# Designing a minibinder for a SpoVT/AbrB family regulator

The target is a transcription regulator of the SpoVT/AbrB family, from Euryarchaeota.

Target sequence: MPVKISTKGQVVLPAEIRKKYNIEAGKEIEILDFGGEIVIVPIPETRGRGFVKFRRMLDEILAEYREEEKRREMKR

Starting binder: SEEEIEMILMLLIVMYKIASKRLERAEAAGASEEKIEAIRKLRKRIVEIMELVQDYLDSGGNEEAYEALMKRVRKRLPKVIRLMKQV

In silico complex, binder last:
């Protein structure tokens, strides 16, 4: 959903996004520039609660990547 | 610290998802083989760091292993981010 940036460079995160990621006034976020994408990352207030989730996601990504590379190598 | 590892995991996941989406778009658009291969190389660089973190976590690593991991990550991660901005 498009949002507009103000003349002072301000952007308002849509309310649905703020609810989804539990972003409230005063919460810290990181803004990352990847040269075609700008990514807003909420910084968890209760650090450590994301660890199990991110560890699982990383394991799943690596397993999928290894299978993709195996399939690419077989098509050669 | 465990908080630092959590942040690194999240960052790597975000980077991988972005690079994967770029690859999908490049392939769908019929981009040059050079561009497609550059994006695949980017993905591979991200995966290599992910593997270092996974290996550390699987080993139940001690403080020396943590410091060695962080030294490697702090050296490599900015280079991958810079590559990400170029591809």
């Amino acid at each position: 959903m498009p949002v507009k940036i103000s003349t002072k460079g301000q952007v308002v995160l849509p309310a649905e996004i703020r609810k989804k990621y539990n972003i409230e006034a005063g919460k810290e976020i990181e803004i990352l520039d990847f040269g075609g994408e700008i990514v807003i990352v909420p910084i968890p207030e209760t650090r450590g609660r994301g660890f199990v989730k991110f560890r699982r996601m990383l394991d799943e990504i690596l397993a999928e990547y290894r299978e993709e590379e195996k399939r690419r190598e077989m098509k050669r | 610290s465990e908080e630092e590892i959590e942040m690194i995991l999240m960052l790597l996941i975000v980077m991988y998802k972005i690079a994967s989406k770029r690859l999908e778009r490049a392939e769908a658009a019929g981009a040059s083989e050079e561009k497609i291969e550059a994006i695949r190389k980017l993905r591979k660089r991200i995966v290599e760091i992910m593997e270092l973190v996974q290996d550390y976590l699987d080993s139940g690593g001690n403080e020396e292993a943590y410091e060695a991991l962080m030294k490697r990550v702090r050296k490599r991660l900015p280079k991958v981010i810079r590559l990400m901005k170029q591809v």

All the structures and outcomes that follow are computed predictions, and none has been measured.

## The first helix and the binder's surface

Round 1. How does predicted affinity change with Glu3Tyr + Leu9Lys + Tyr16Phe + Arg40Asp?

Result: It falls, and the starting design remains the baseline. Binder Leu9 sits among the target's Phe51, Phe54, Arg55 and Leu58, whereas lysine keeps only Phe54 and Leu58. A charge in this oily patch is a plausible cost, though four simultaneous replacements leave that unproven. Binder Tyr3 trades target Arg47 for Ile43, and Phe16 keeps the tyrosine's contacts. Binder Asp40 turns a like-charge pairing with target Arg72 into a salt bridge, which does not rescue the combination.

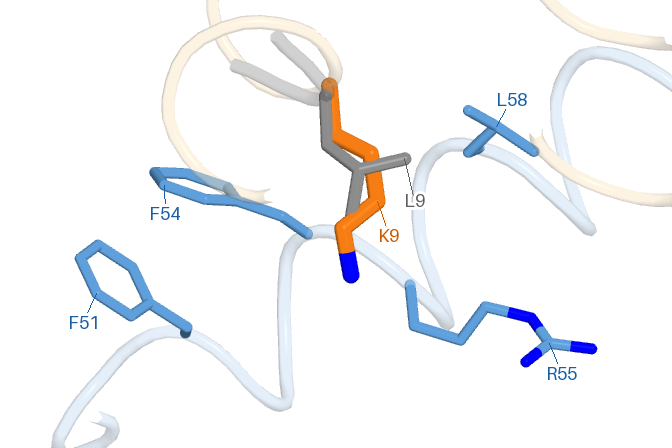
Leu9Lys beside target Phe51, Phe54, Arg55 and Leu58, with the old side chain gray, the new one orange and target residues blue. These views use one predicted model apiece and draw its polar contacts as dashes; a bond that most other predictions lack is treated as absent in the text.

Round 2. How does the Glu33Lys variant stack up against the baseline on predicted binding?

Result: Roughly level, and it is not kept. Position 33, on the binder's second helix, makes no lasting contact with the target as either residue, which probably explains why even a charge reversal passes unnoticed.

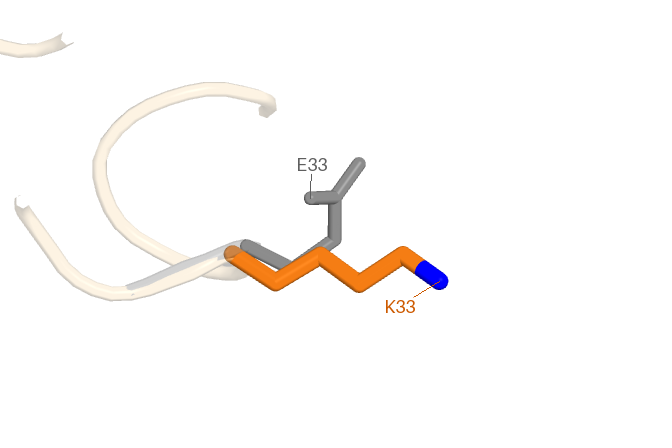
Glu33Lys, with no target residue near enough to be drawn.

Round 3. In which direction, if any, does Glu3Ala move computed binding?

Result: In neither, so the baseline stands. Binder Glu3 rests against Arg47 in a target loop, and alanine gives up that contact. It seems to be worth little.

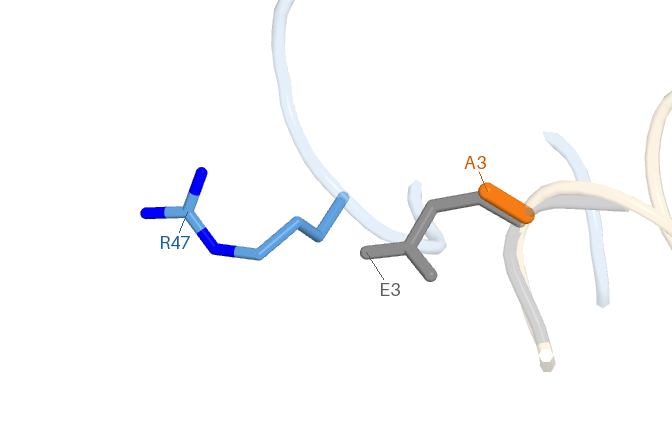
Glu3Ala beside target Arg47.

## The target's helical face

Round 4. Weaker or stronger in the model: the binder with Gln54Glu?

Result: Neither, and the baseline is unchanged. Gln54, on the binder's second helix, touches target Leu58 and Leu62 and hydrogen-bonds to Asp59 and Arg66. Glutamate keeps Leu62 and forms a salt bridge with Arg66, but loses Leu58 and puts a negative charge near Asp59. Attraction and repulsion may roughly cancel.

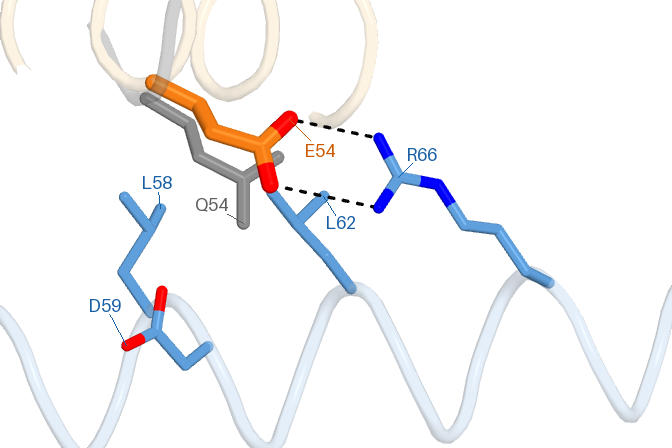
Gln54Glu with target Leu58, Asp59, Leu62 and Arg66.

Round 5. Could Ile8Thr + Gln54Glu + Leu57Phe give the binder a tighter predicted hold?

Result: No, the hold stays similar, and the set is not adopted. Binder position 8 has no steady partner, and Glu54 makes the same trade as before. The larger Phe57 adds target Leu58 to the leucine's contacts with Phe51 and Arg55, while neighboring binder Asp58 loses its salt bridge to target Arg55. Extra contact in one spot may be paid for next door.

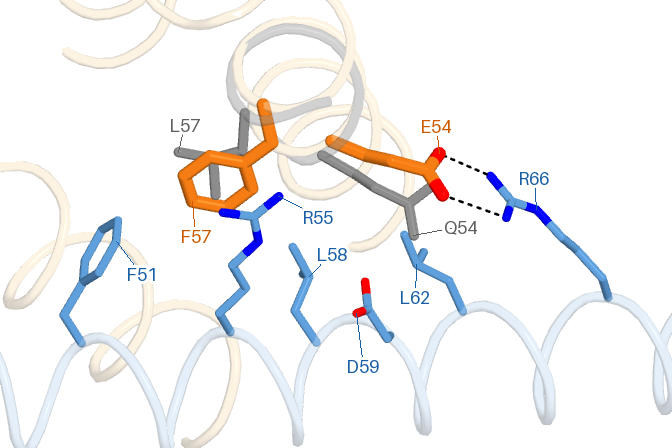
Gln54Glu and Leu57Phe with target Phe51, Arg55, Leu58, Asp59, Leu62 and Arg66.

Round 6. What is Ile13Met + Arg25Leu + Gln54Arg expected to do to binding?

Result: It weakens binding, so the baseline stays. Binder Arg54 gives up the glutamine's hydrogen bonds and brings a positive charge close to target Arg66. Binder Leu25 forfeits a salt bridge with target Glu37. Either could outweigh any gain from Met13, which adds target Leu58 to the isoleucine's contacts with Phe54, Met57 and Ile61.

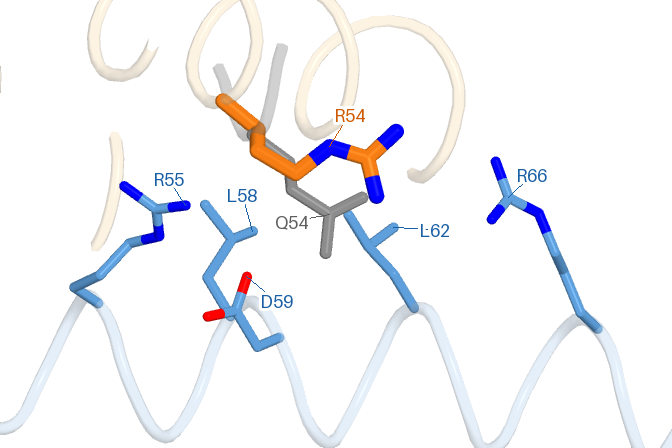
Gln54Arg with target Arg55, Leu58, Asp59, Leu62 and Arg66.

Round 7. What happens to predicted affinity with Tyr16Leu + Arg22Asn + Arg43Lys + Val47Leu?

Result: It falls, and these replacements are dropped. Each gives something up. Binder Leu16 loses target Tyr65, and Leu47 loses target Leu62. Binder Arg22 hydrogen-bonds to the backbone of target Phe34 and pairs with Glu37, and the shorter asparagine does neither. Binder Lys43, although still positive, keeps neither the arginine's contact with target Tyr65 nor its salt bridge to Glu68. The cost cannot be pinned on any one loss.

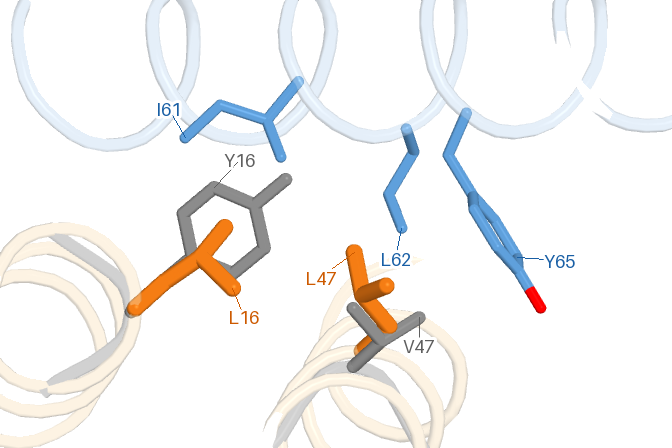
Val47Leu and Tyr16Leu with target Ile61, Leu62 and Tyr65, the old binder laid onto the new pose.

## The target's aromatic side chains and their neighbors

Round 8. Where does the Leu9Trp variant stand against the baseline on computed binding?

Result: Behind it, so leucine stays. Tryptophan touches the same target residues, Phe51, Phe54, Arg55 and Leu58, but nearby binder Glu6 loses its contact with target Phe54 and its hydrogen bond to the Gly50 backbone. The bulky ring may crowd the site. As this replacement comes alone, it suggests that position 9 needs the right shape as well as hydrophobicity.

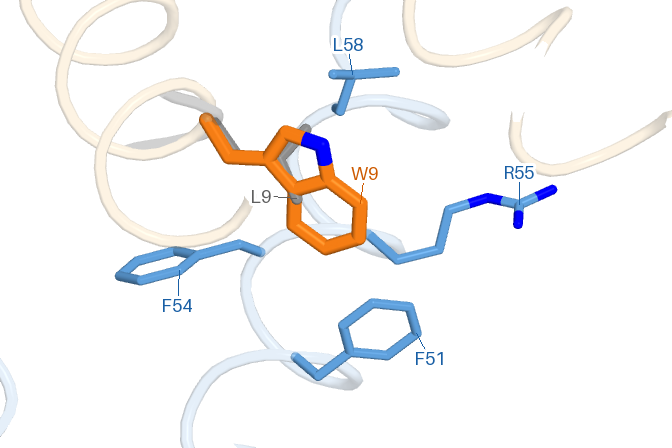
Leu9Trp among target Phe51, Phe54, Arg55 and Leu58.

Round 9. Which way does predicted binding go with Glu3Arg + Ile5Leu + Glu6Asp + Met10Leu?

Result: It shows no clear movement, and the baseline remains. Binder Glu6 hydrogen-bonds to the target backbone at Gly48, Gly50 and Phe51; the shorter aspartate loses these bonds and only touches Phe51. Binder Arg3 gains a salt bridge with target Glu28 and a hydrogen bond to the Pro44 backbone. Binder Leu10 keeps target Val41 and Phe54, while Leu5 loses a faint contact with Phe51. Either Arg3 compensates, or the Glu6 bonds matter less than they appear to.

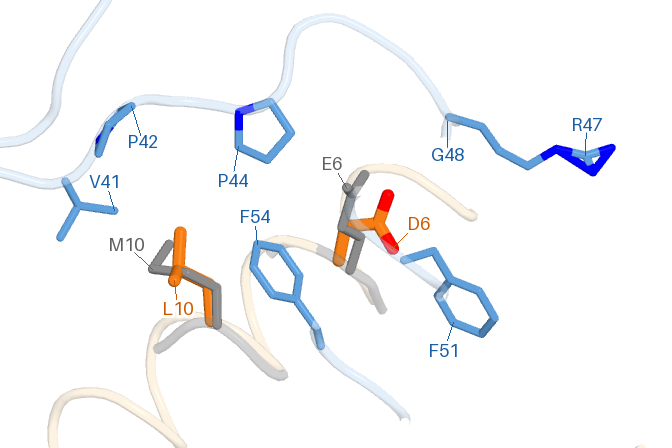
Glu6Asp and Met10Leu with target Val41, Pro42, Pro44, Arg47, Gly48, Phe51 and Phe54.

Round 10. Is the binder with Arg40Tyr + Val47Phe + Glu51Phe predicted to bind more weakly or more strongly?

Result: More weakly, and the set is discarded. Binder Phe47 and Phe51 both reach target Tyr65, but binder Tyr16 and Arg43 lose it, so the new rings may simply displace existing partners. Replacing binder Glu51 also removes a salt bridge to target Arg66. Binder Tyr40 still touches target Arg72, now without the like charge, yet the combination comes out behind.

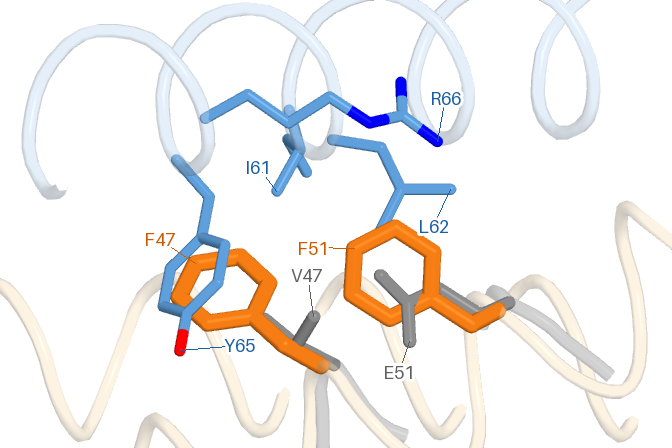
Val47Phe and Glu51Phe with target Ile61, Leu62, Tyr65 and Arg66.

## The target's strands, loops and helices together

Round 11. Could Met7Leu + Leu11Ile + Gln54Glu tighten the binder's modelled hold?

Result: Yes, the hold is tighter, and this becomes the baseline. Binder Met7 has no steady partner, but Leu7 lies against target Pro44. Binder Leu11 only grazes target Leu32 and Phe34, whereas Ile11 settles onto Leu32. Binder Glu54 again pairs with target Arg66, and binder Lys85 gains a salt bridge to target Asp33. Since Gln54Glu alone changes little, the new hydrophobic contacts are the likelier source of the gain, though neither replacement is tested by itself.

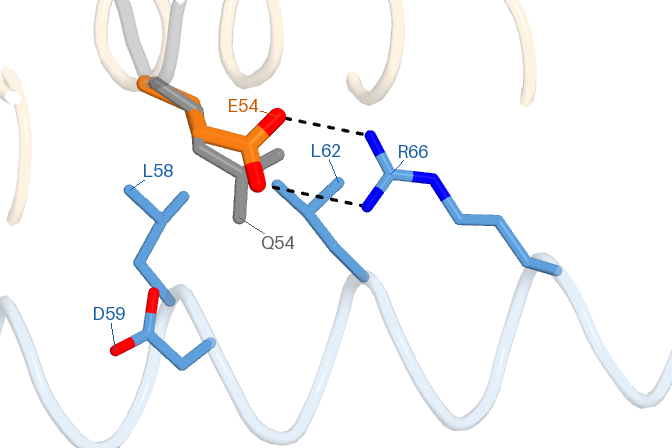
Gln54Glu with target Leu58, Asp59, Leu62 and Arg66.

Round 12. What does Leu9Arg + Tyr16Gln + Glu51Lys do to predicted binding?

Result: It weakens binding greatly, and the baseline is retained. The variant has no reliably predicted position on the target, so only the old contacts can guide us. Binder Leu9 meets target Phe51, Phe54 and Leu58, Tyr16 covers target Ile61 and Tyr65, and Glu51 pairs with target Arg66. Making two hydrophobic contacts polar while reversing a paired charge plausibly removes too much at once.

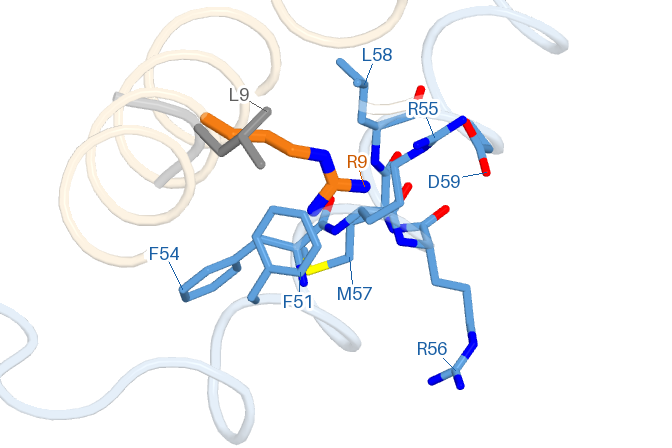
Leu9Arg with target Phe51, Phe54, Arg55, Arg56, Met57, Leu58 and Asp59, the variant laid onto the earlier design's pose.

Round 13. How does computed affinity respond to Ile18Val + Arg40Leu + Met84Ala?

Result: It falls, and none is carried forward. Binder Ile18 and Met84 both touch target Phe34. Valine and alanine still do, with Val18 trading target Glu37 for Val39, but smaller side chains probably cover the ring less well. Binder Leu7 and Ile11 also lose target Pro44 and Leu32. Binder Leu40 stays against target Arg72, and once more a set that removes this like-charge pairing brings no net benefit.

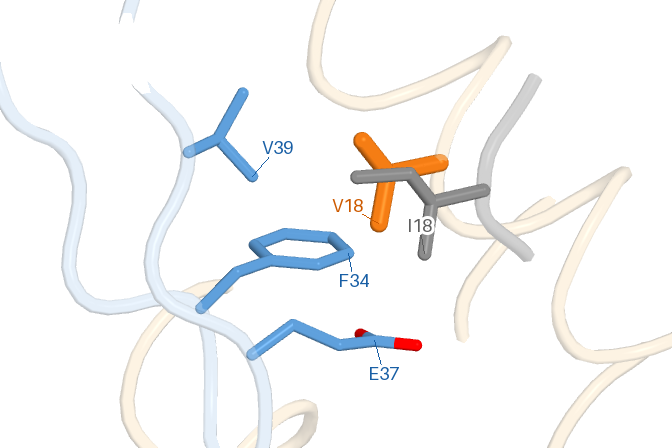
Ile18Val with target Phe34, Glu37 and Val39.

Round 14. How does the Glu51Asp variant compare with the baseline on predicted binding?

Result: Roughly level, so glutamate stays. Binder Asp51 preserves the salt bridge to target Arg66, suggesting that this position tolerates a shorter side chain when the negative charge remains.

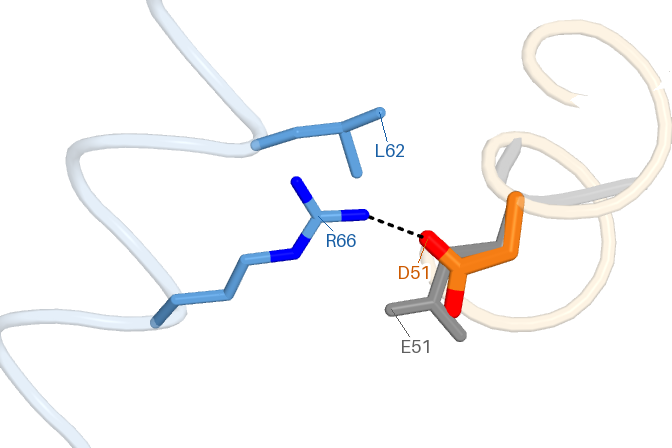
Glu51Asp with target Leu62 and Arg66.

Round 15. In which direction does Ile18Val + Arg22Tyr + Lys44Pro + Met84Ala take modelled binding?

Result: Downward, leaving the baseline in place. Binder Tyr22 touches target Gly35 but lacks the arginine's bonds to Glu37 and the Phe34 backbone. Binder Val18 and Ala84 again offer smaller side chains to target Phe34, although Ala84 gains a backbone hydrogen bond with Gly35. Binder position 44 only brushes target Tyr65 either way, but proline may strain the second helix. The contacts of binder Leu7 and Ile11 with target Pro44 and Leu32 vanish again.

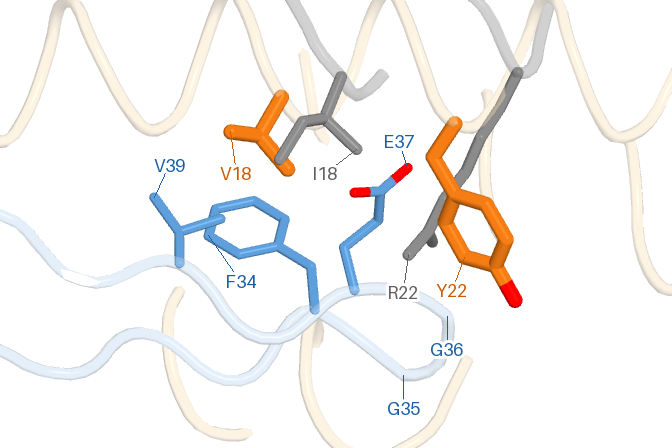
Arg22Tyr and Ile18Val with target Phe34, Gly35, Gly36, Glu37 and Val39.

## Along the binder's first helix

Round 16. Weaker or stronger, by prediction: the binder with Glu3Ala + Glu4Gln + Val14Pro + Lys17Arg?

Result: Stronger, and it takes over as the baseline. Binder position 3 moves from target Pro44 to Thr46, and Gln4, like the glutamate, has no steady partner. Binder Pro14 keeps the valine's contact with target Val39, and Arg17 skims target Met57 just as lysine does. Elsewhere, binder Ile5 gains target Phe51 as Leu9 loses it, and Met10 gains target Pro42. Proline might subtly reshape the helix, but the contacts do not clearly explain the improvement.

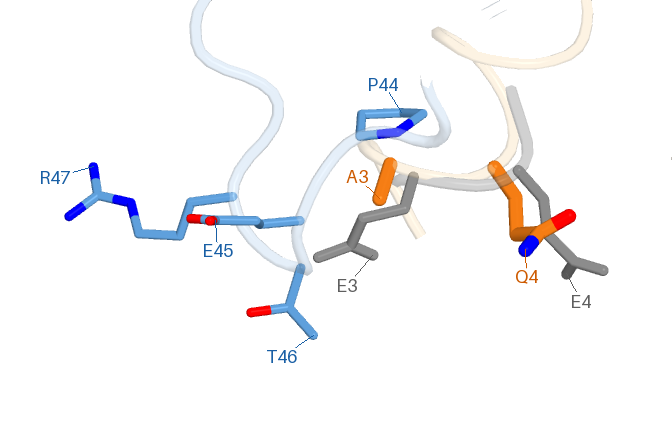
Glu3Ala and Glu4Gln with target Pro44, Glu45, Thr46 and Arg47.

Round 17. Might Leu9Glu + Ile11Asp + Ile13Pro + Arg22Leu give a tighter predicted hold?

Result: No, a far looser one, and the baseline stands. The binder shifts on the target. Its Glu9 leaves target Phe54 and Leu58, and its Asp11 leaves target Leu32 to lie near the like-charged Glu30. Binder Pro13 keeps target Phe54, Met57 and Ile61, but may distort a helix that already contains Pro14. Binder Leu22 touches target Phe34 and Glu37 without the arginine's polar bonds. Acids at two hydrophobic positions are likely contributors, though any of the four could share the blame.

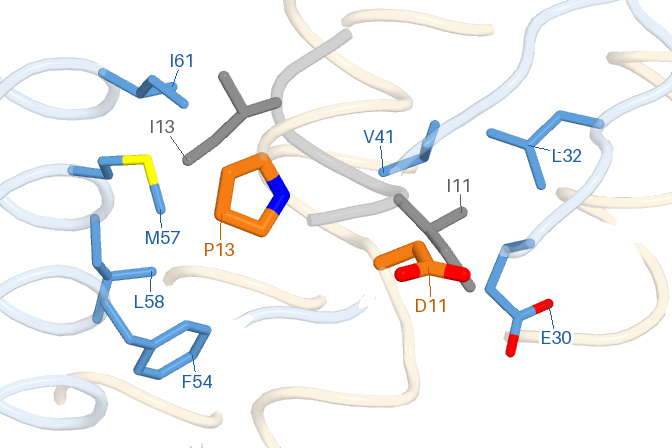
Ile13Pro and Ile11Asp with target Glu30, Leu32, Val41, Phe54, Met57, Leu58 and Ile61.

Round 18. What is Leu9Ile expected to do to binding?

Result: It strengthens binding, and the replacement is kept. Isoleucine touches target Phe54 and Leu58 just as leucine does, while binder Val53 gains target Leu58 and binder Lys85 regains target Phe34. The gain belongs to this single replacement, though the contacts explain it only in part. Isoleucine is the same size as leucine but branches nearer the backbone, which may let the surrounding surfaces fit more closely.

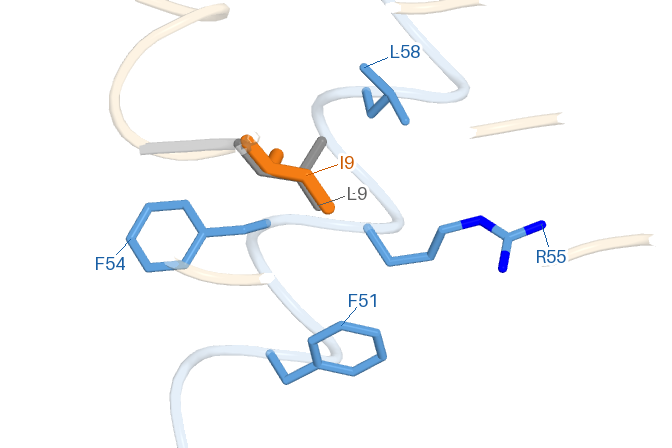
Leu9Ile among target Phe51, Phe54, Arg55 and Leu58.

## The whole interface

The best design is the one from round 18, with a confidently modelled interface and predicted binding far better than at the start. It carries Glu3Ala + Glu4Gln + Met7Leu + Leu9Ile + Leu11Ile + Val14Pro + Lys17Arg + Gln54Glu.

Final binder: SEAQIELIIMILIPMYRIASKRLERAEAAGASEEKIEAIRKLRKRIVEIMELVEDYLDSGGNEEAYEALMKRVRKRLPKVIRLMKQV

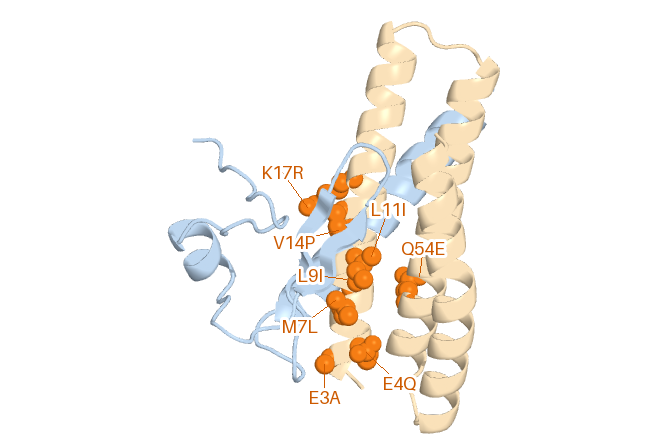
The whole final complex, with the target pale blue, the binder pale orange and side chains that differ from the start as orange spheres.

What does this target want from a binder? The predictions favor a well-fitted hydrophobic face on the first helix. The clearest evidence is at binder position 9, against target Phe54 and Leu58: isoleucine beats leucine, tryptophan does worse than leucine, and every set placing a charge there loses ground.

Other preferences rest on combined replacements and are less certain. The predictions favor aliphatic side chains at binder positions 7 and 11, against target Pro44 and Leu32, and keeping Ile13 against target Phe54, Met57 and Ile61. They also favor binder Tyr16 over target Ile61 and Tyr65, a compact Val47 beside it, and substantial hydrophobic residues at 18 and 84 around target Phe34.

Among the polar contacts, the models favor binder Arg22 for target Glu37 and the adjoining loop backbone, and Arg43 for target Glu68. Facing target Arg66, either acid serves at binder position 51, and glutamine or glutamate at 54.

The predictions argue against charges in the hydrophobic face, positive residues opposite target Arg66, and added rings crowding target Tyr65. Proline needs judging site by site, since it appears in an improved design at binder position 14 and in poorer ones at 13 and 44.